Side-chain edits in a minibinder against a nuclear transport factor 2 family protein

A site built largely from loops, with prolines, alanines and methionines lying among charged residues, poses an awkward chemical problem: a binder has to cover nonpolar surface without leaving the neighboring polar groups cut off from water and unpaired. The target here was a nuclear transport factor 2 family protein from Pseudomonadota, and the binder was a helical miniprotein of 64 residues. However plausible they seem, all the structures and binding effects described were computed, not measured.

Target sequence: MNNDLRAIEAVTWTYLNGLYEGDVAKLAHAFHPTSALTTAQEDGTIKIVPRDEWLKAVRERPSPKAAGMTRGDHILTIDMVGPTLALVKVKCQMPPRYFTDLLSFLKVESKWQIVQKVFMTEMGT

Starting binder sequence: MPNLRYLSDEEIDRIVSGASEREKRAYRREYRRMYRRFRRAGRADAGSKLAALLALLYATLRGY

Predicted starting complex, target first:
């Protein structure tokens, strides 16, 4: 049975729960220290936020939980490539913003972590 | 509800001034939805939750 699949799912939920709760320790556990968040902005420029900059921003803001926001988290796909690489597609939200994340995972020294998040944002109507 | 300040459209637009007009409309609708939800629930913490919402909107203008 695939213990890697269970580990990837657990790290994914650690991320999703950490995001909603504003829990920097959970986010630091899920994301490799060298990771970054990458997205295209409306003006076409690419924004890259290194993990520790993101963690600082999360620490300095109220969480979605503190704001009483409704969760809508879904793991859509887990696409495993051999024993050490995976791509996970998730949906989550901070209404009126709705996110689709592509989370790139590597297994290093028996530990699965997110090494890259590329995401897009859609506005609710 | 104690300390529950209702923001005008102009005040919300100022908080999210970097957003497009479509995005600003979505932020205003979500603010009003949450205001009504908290008011209907009669929550003792309604004021703090709306303050957190506004601060979160402000803090995440840059997309995270």
């Amino acid at each position: 049975m695939n213990n890697d699949l269970r580990a990837i799912e657990a790290v994914t939920w650690t991320y999703l729960n950490g995001l909603y709760e504003g829990d920097v320790a959970k986010l630091a556990h899920a994301f490799h220290p060298t990771s970054a968040l990458t997205t295209a902005q409306e003006d076409g420029t690419i924004k890259i936020v290194p993990r520790d900059e993101w963690l600082k921003a999360v620490r300095e803001r109220p969480s979605p939980k503190a704001a009483g926001m409704t969760r809508g988290d879904h793991i859509l796909t887990i696409d495993m490539v051999g024993p050490t690489l995976a791509l996970v597609k998730v949906k989550c939200q901070m209404p009126p913003r709705y996110f689709t994340d592509l989370l790139s995972f590597l297994k290093v020294e028996s530990k699965w972590q997110i090494v890259q998040k590329v995401f897009m944002t859609e506005m609710g109507t | 509800m104690p300390n529950l300040r209702y923001l005008s459209d102009e005040e919300i637009d100022r908080i999210v001034s970097g957003a497009s007009e479509r995005e600003k409309r979505a932020y205003r609708r979500e603010y009003r939805r949450m205001y009504r939800r908290f008011r209907r629930a009669g929550r003792a913490d309604a004021g703090s939750k709306l303050a957190a919402l506004l601060a979160l909107l402000y803090a995440t203008l840059r997309g995270y």

Each mutant was made from the best design so far, called the baseline, and compared with it. Edits always refer to the binder.

The first mutant, L56F in helix 3, was predicted to be deleterious. Leu56 lay against the target's Arg61, Pro64 and Met69, and phenylalanine kept these partners while also reaching Met94. The added contact brought no benefit, perhaps because a rigid ring fitted this space less comfortably than branched leucine. Leu56 stayed.

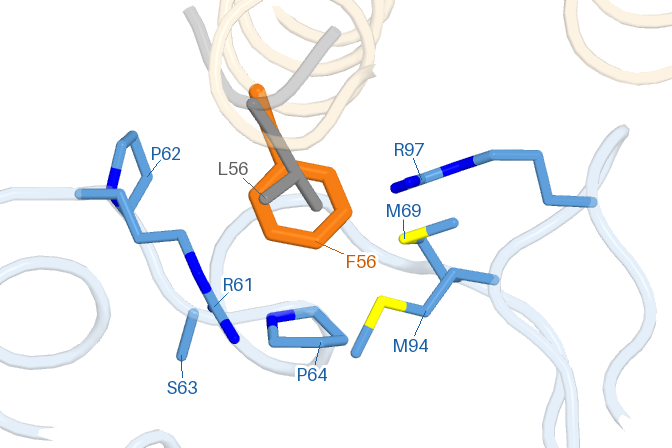
L56F near target Arg61, Pro64, Met69 and Met94, with the old side chain gray, the new one orange and target residues blue. The close-ups each come from a single predicted structure, whose polar contacts are dashed; the discussion ignores those that don't recur across predictions.

A52Y, a turn earlier in the same helix, was also predicted to be deleterious and was dropped. Alanine nestled against the target's Pro62, Ala66 and Ala67, whereas tyrosine touched only Ala67. The binder's Leu56 also lost target Arg61 and Pro64, and its Thr60 lost Arg61, suggesting that the large ring propped the helix away from the surface.

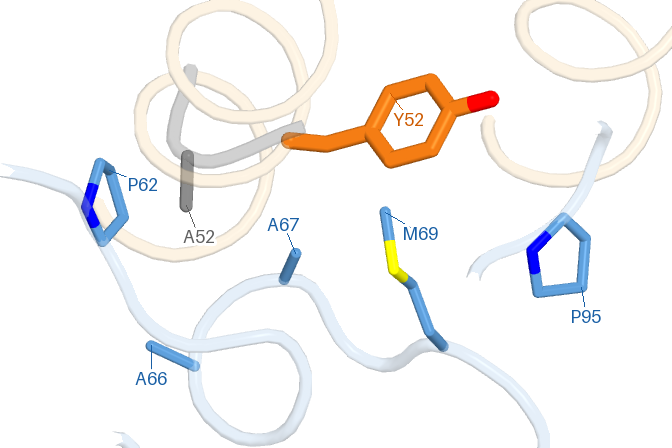
A52Y beside target Pro62, Ala66 and Ala67.

The loop edits S20R and G63N together were predicted to be beneficial. Ser20 had only grazed the target's Glu42, while arginine lay against it and formed a salt bridge. Gly63 had scarcely met target Phe119, while asparagine made a hydrogen bond to target Lys47, and the binder's Tyr64 picked up target Cys92. Either new polar interaction could have helped, and both edits entered the baseline.

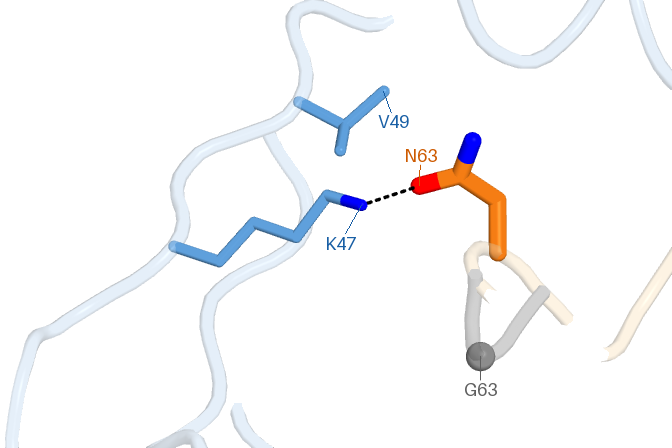
G63N with target Lys47 and Val49.

Next came L57F in helix 3, which was predicted to be beneficial and was carried forward. Leucine had been almost out of reach of the target's Met69, Pro95, Pro96 and Arg97. Phenylalanine settled onto Met69 and Pro96, and the binder's Tyr27 gained contact with Arg97. Aromatic rings pair well with methionine and proline, and this one probably filled space that leucine had left open.

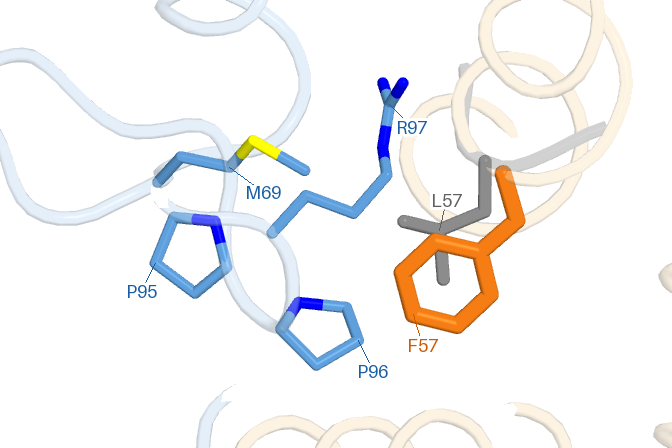
L57F among target Met69, Pro95, Pro96 and Arg97.

E30H, in helix 2, was predicted to be neutral, so Glu30 remained. Histidine rested on the target's Pro95 and Pro96 just as glutamate had, implying that this contact did not need a negative charge. Elsewhere, binder Lys49 gained contact with target Ala67, while binder Arg37 lost its hydrogen bond to the backbone of target Gly68.

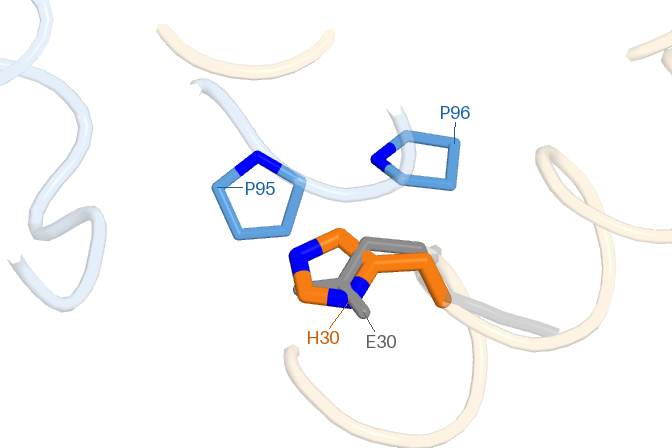
E30H next to target Pro95 and Pro96.

A mutant combining R20K and L56V was predicted to be strongly deleterious and was set aside. In the baseline, Arg20 paired with target Glu42 and Leu56 covered target Arg61, Pro64 and Met69. The mutant could not be placed reliably on the target, so its contacts were unknown. Both edits look conservative, but lysine lacks arginine's broad hydrogen-bonding group, and valine is shorter than leucine and less suited to a helix. Either could have mattered.

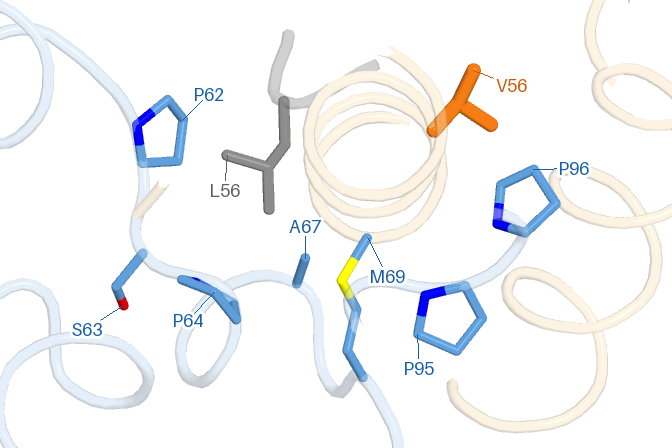
L56V, with the mutant laid onto the baseline's pose, near target Pro62, Pro64 and Met69.

Y27H with E30I, both in helix 2, was likewise predicted to be strongly deleterious, leaving the baseline unchanged. Tyr27 had lain across the target's Pro96, Arg97 and Met123, and Glu30 against Pro95 and Pro96. No trustworthy bound arrangement emerged. A smaller, more polar ring and a beta-branched neighbor may have disturbed the face covering the prolines, but their effects could not be separated.

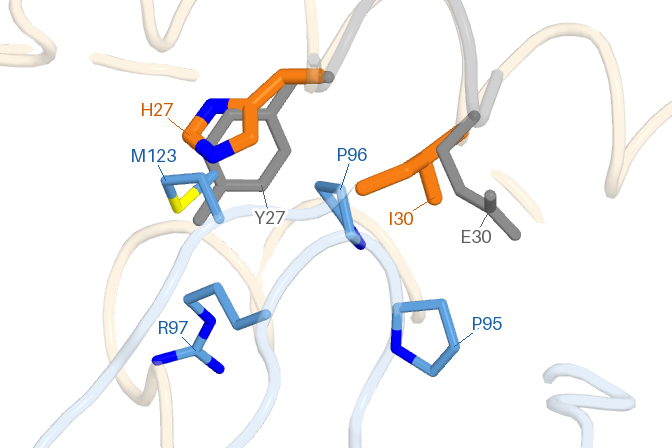
Y27H and E30I, superimposed on the baseline's pose, with target Pro95, Pro96, Arg97 and Met123.

Pairing E30I with Y64F was predicted to be strongly deleterious too, and neither edit was kept. In this baseline, the binder's terminal Tyr64 sat among target residues including Leu19, Met94, Phe99 and Phe119, hydrogen bonding to Tyr15 and Asp101. Phenylalanine lacks the hydroxyl for such bonds, although the mutant's placement was too uncertain to show what happened. Isoleucine, replacing Glu30 beside the target prolines, was shared with the previous mutant and was also a suspect, but it was not tested alone.

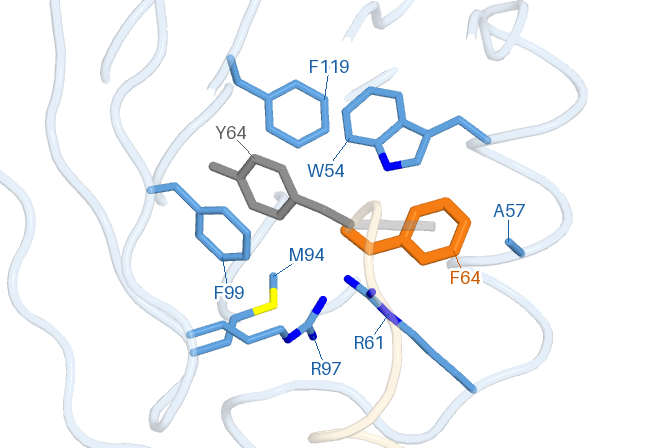
Y64F with target Trp54, Arg61, Met94, Phe99 and Phe119.

The helix 3 edits A55Q and F57A were jointly predicted to be strongly deleterious and were discarded. Glutamine kept Ala55's contact with target Pro62, but alanine at 57 gave up target Met69 and Pro96 and merely brushed Arg97. Binder Lys49 and Leu56 gained target Ala67 and Pro62, respectively, while binder Asn63 lost the target's Ala57. Removal of the ring seemed the likeliest cause, given the earlier L57F result, though glutamine may have contributed.

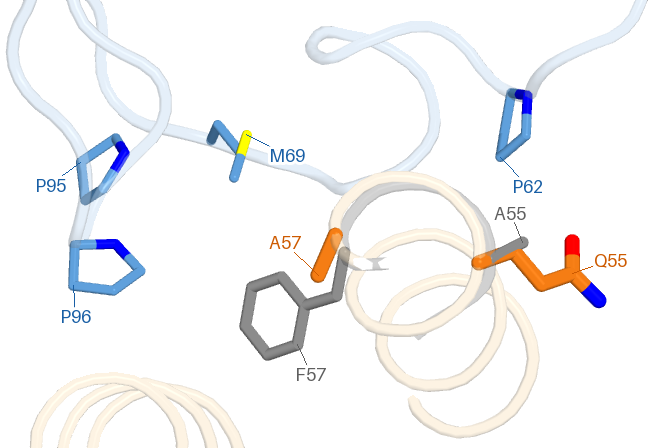
F57A and A55Q beside target Pro62, Met69, Pro95 and Pro96.

For R37A, in helix 2, the predicted effect was neutral, and the baseline kept arginine. Arg37 had hydrogen bonded to the target's Thr70 and the backbone of Gly68, whereas alanine made no lasting contact. Hydrogen bonds at a protein surface often add little because water can replace them, which may explain the tolerance.

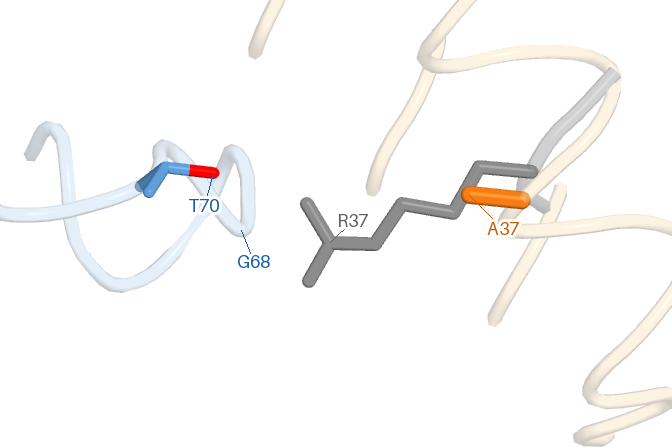
R37A near target Gly68 and Thr70.

R20E together with L56H was predicted to be strongly deleterious and was not adopted. Glutamate at 20 lost the salt bridge to target Glu42, whose charge it now shared. Histidine at 56 touched target Arg61 and Pro62 but no longer Pro64 or Met69. The binder's Ala52, Ala59 and Asn63 also parted from target Pro62, Arg61 and Ala57, respectively. Charge repulsion and a polar ring on a nonpolar patch were both reasonable explanations.

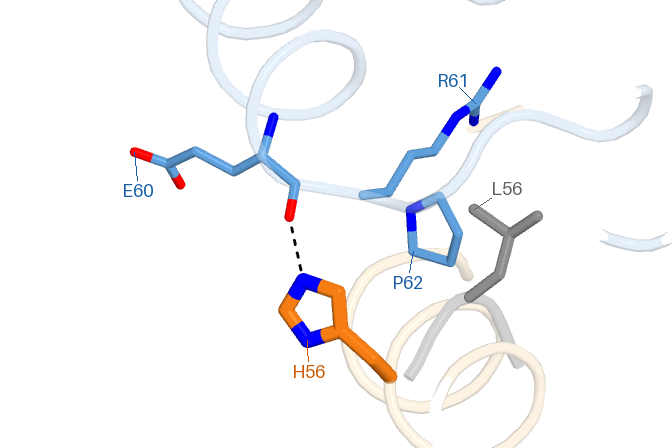
L56H, with the baseline binder laid onto the mutant's pose, beside target Glu60, Arg61 and Pro62.

The mutant carrying Y27Q and L53W was predicted to be strongly deleterious, so the baseline stood. Tyr27 had covered target Pro96, Arg97 and Met123, and Leu53 in helix 3 had met target Ala67 and Met69. With no dependable model of the new complex, the cause remained open: glutamine removed an aromatic face, while tryptophan may have been too bulky for leucine's place.

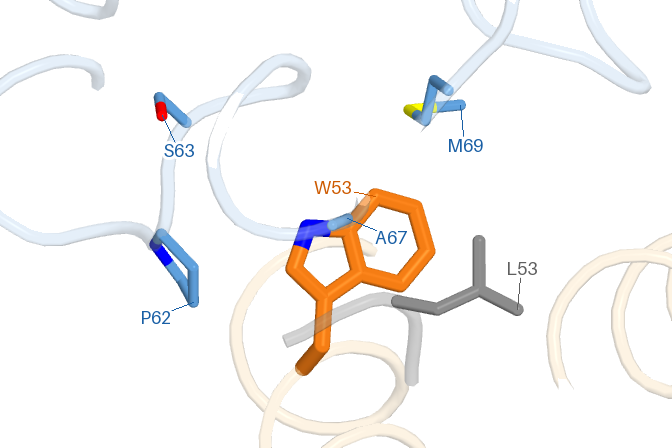
L53W with target Pro62, Ser63, Ala67 and Met69.

R43A and N63G, both in loops, were predicted to be beneficial as a pair and joined the baseline. Position 43 had no persistent target contact before or after. Asn63, which by now touched target Ala57 and made a backbone hydrogen bond to Arg61, reverted to a glycine that only skimmed target Arg97 and Phe119. Binder Tyr64 gained target Val49 and Trp54, and binder Lys49 gained Ala67, while Tyr27 lost target Arg97 and Arg37 lost its bond to target Gly68. Glycine's flexibility may have let the terminal tyrosine resettle, but the contacts did not clearly explain the gain.

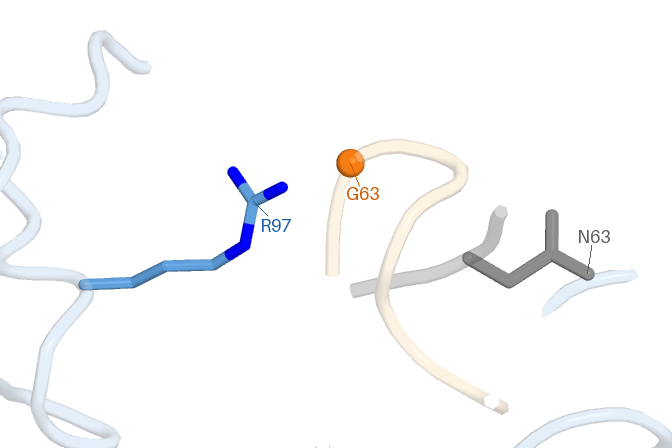
N63G, with the earlier binder laid onto the mutant's pose, near target Arg97.

Y27F with A55S was predicted to be deleterious and was left behind. Phenylalanine kept tyrosine's contacts with target Pro96 and Met123 and added Arg97, and serine still touched target Pro62. The losses lay elsewhere: binder Phe38 left target Gly68, and binder Arg62 lost its backbone hydrogen bond to target Lys47. Local contacts did not account for the result, although serine is more polar than alanine and less favorable in a helix.

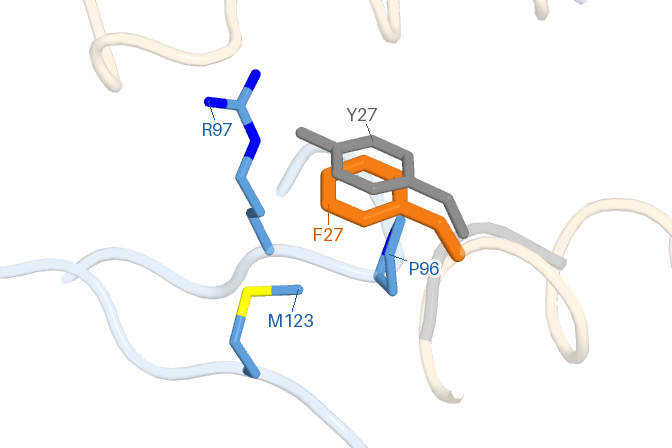
Y27F against target Pro96, Arg97 and Met123.

On its own, K49W in helix 3 was predicted to be strongly deleterious, and lysine was retained. Lys49 had leaned on the target's Ala67, but the mutant found no convincing position on the target. A flexible lysine can lend its hydrocarbon stem to a contact while its charge stays in water, whereas a rigid indole may have crowded this spot.

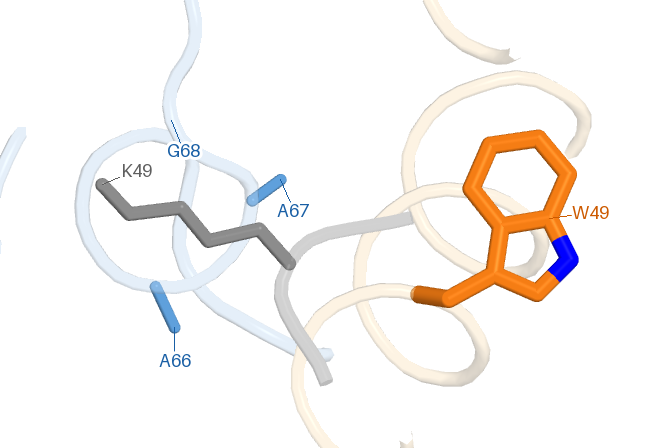
K49W beside target Ala66, Ala67 and Gly68.

R29M combined with F57W was predicted to be strongly deleterious and was not carried forward. Arg29 in helix 2 had rested on target Thr125, and Phe57 on target Met69 and Pro96. The mutant's binding geometry was unresolved. Tryptophan may have overfilled the space that suited phenylalanine, but the loss of arginine could also have played a part.

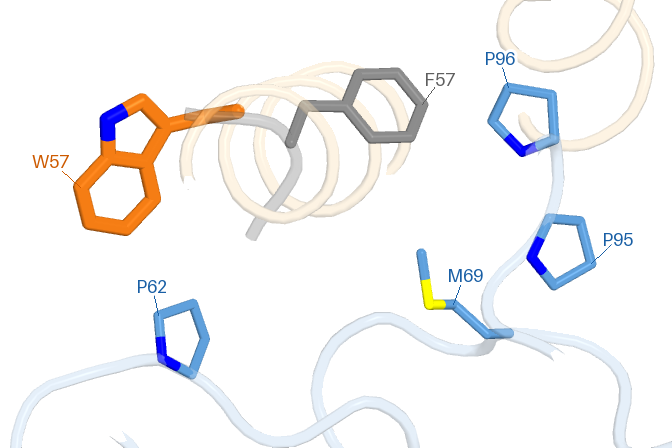
F57W among target Pro62, Met69, Pro95 and Pro96.

The best design overall was the baseline established by R43A and N63G. It differed from the start by S20R, R43A and L57F, ranked far above it in the predictions, and had a confidently modelled interface.

Final binder sequence: MPNLRYLSDEEIDRIVSGAREREKRAYRREYRRMYRRFRRAGAADAGSKLAALLALFYATLRGY

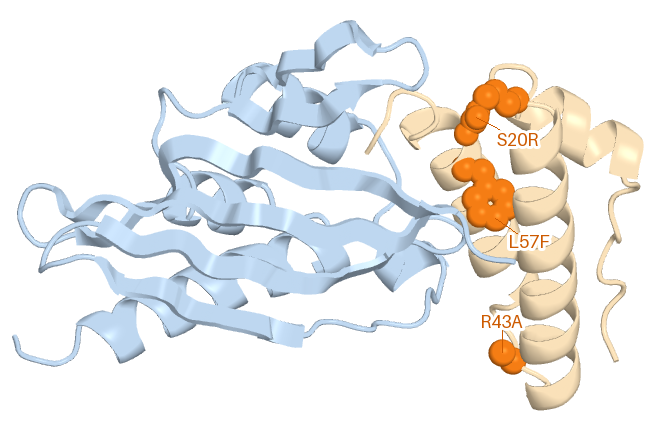
The whole final complex, with the target pale blue, the binder pale orange and side chains that differ from the start as orange spheres.

Against this target, the predictions favored closely fitted nonpolar packing by helix 3. That meant phenylalanine at binder position 57 against target Met69 and Pro96, leucine at 56 against target Arg61, Pro64 and Met69, and a small alanine at 52 against target Pro62, Ala66 and Ala67. The binder's Leu53 and Ala55 completed this face, and its Tyr27 covered target Pro96 and Met123 from helix 2, though these three were changed only in paired edits. At the flanks, the favored designs had arginine at 20 opposite target Glu42, a flexible lysine at 49, and a terminal Tyr64, whose modelled position varied. Histidine at 30 and alanine at 37 were tolerated.

The predictions argued against large aromatic rings at 49, 52 and 56. With the caution due to paired edits, they also disfavored shortening Leu56 or making it polar, shrinking or enlarging Phe57, replacing Tyr27 or Tyr64, and placing tryptophan at 53, isoleucine at 30 or a negative charge at 20. Added bulk was favored where a side chain had fallen short of the target, and generally disfavored where one already fitted.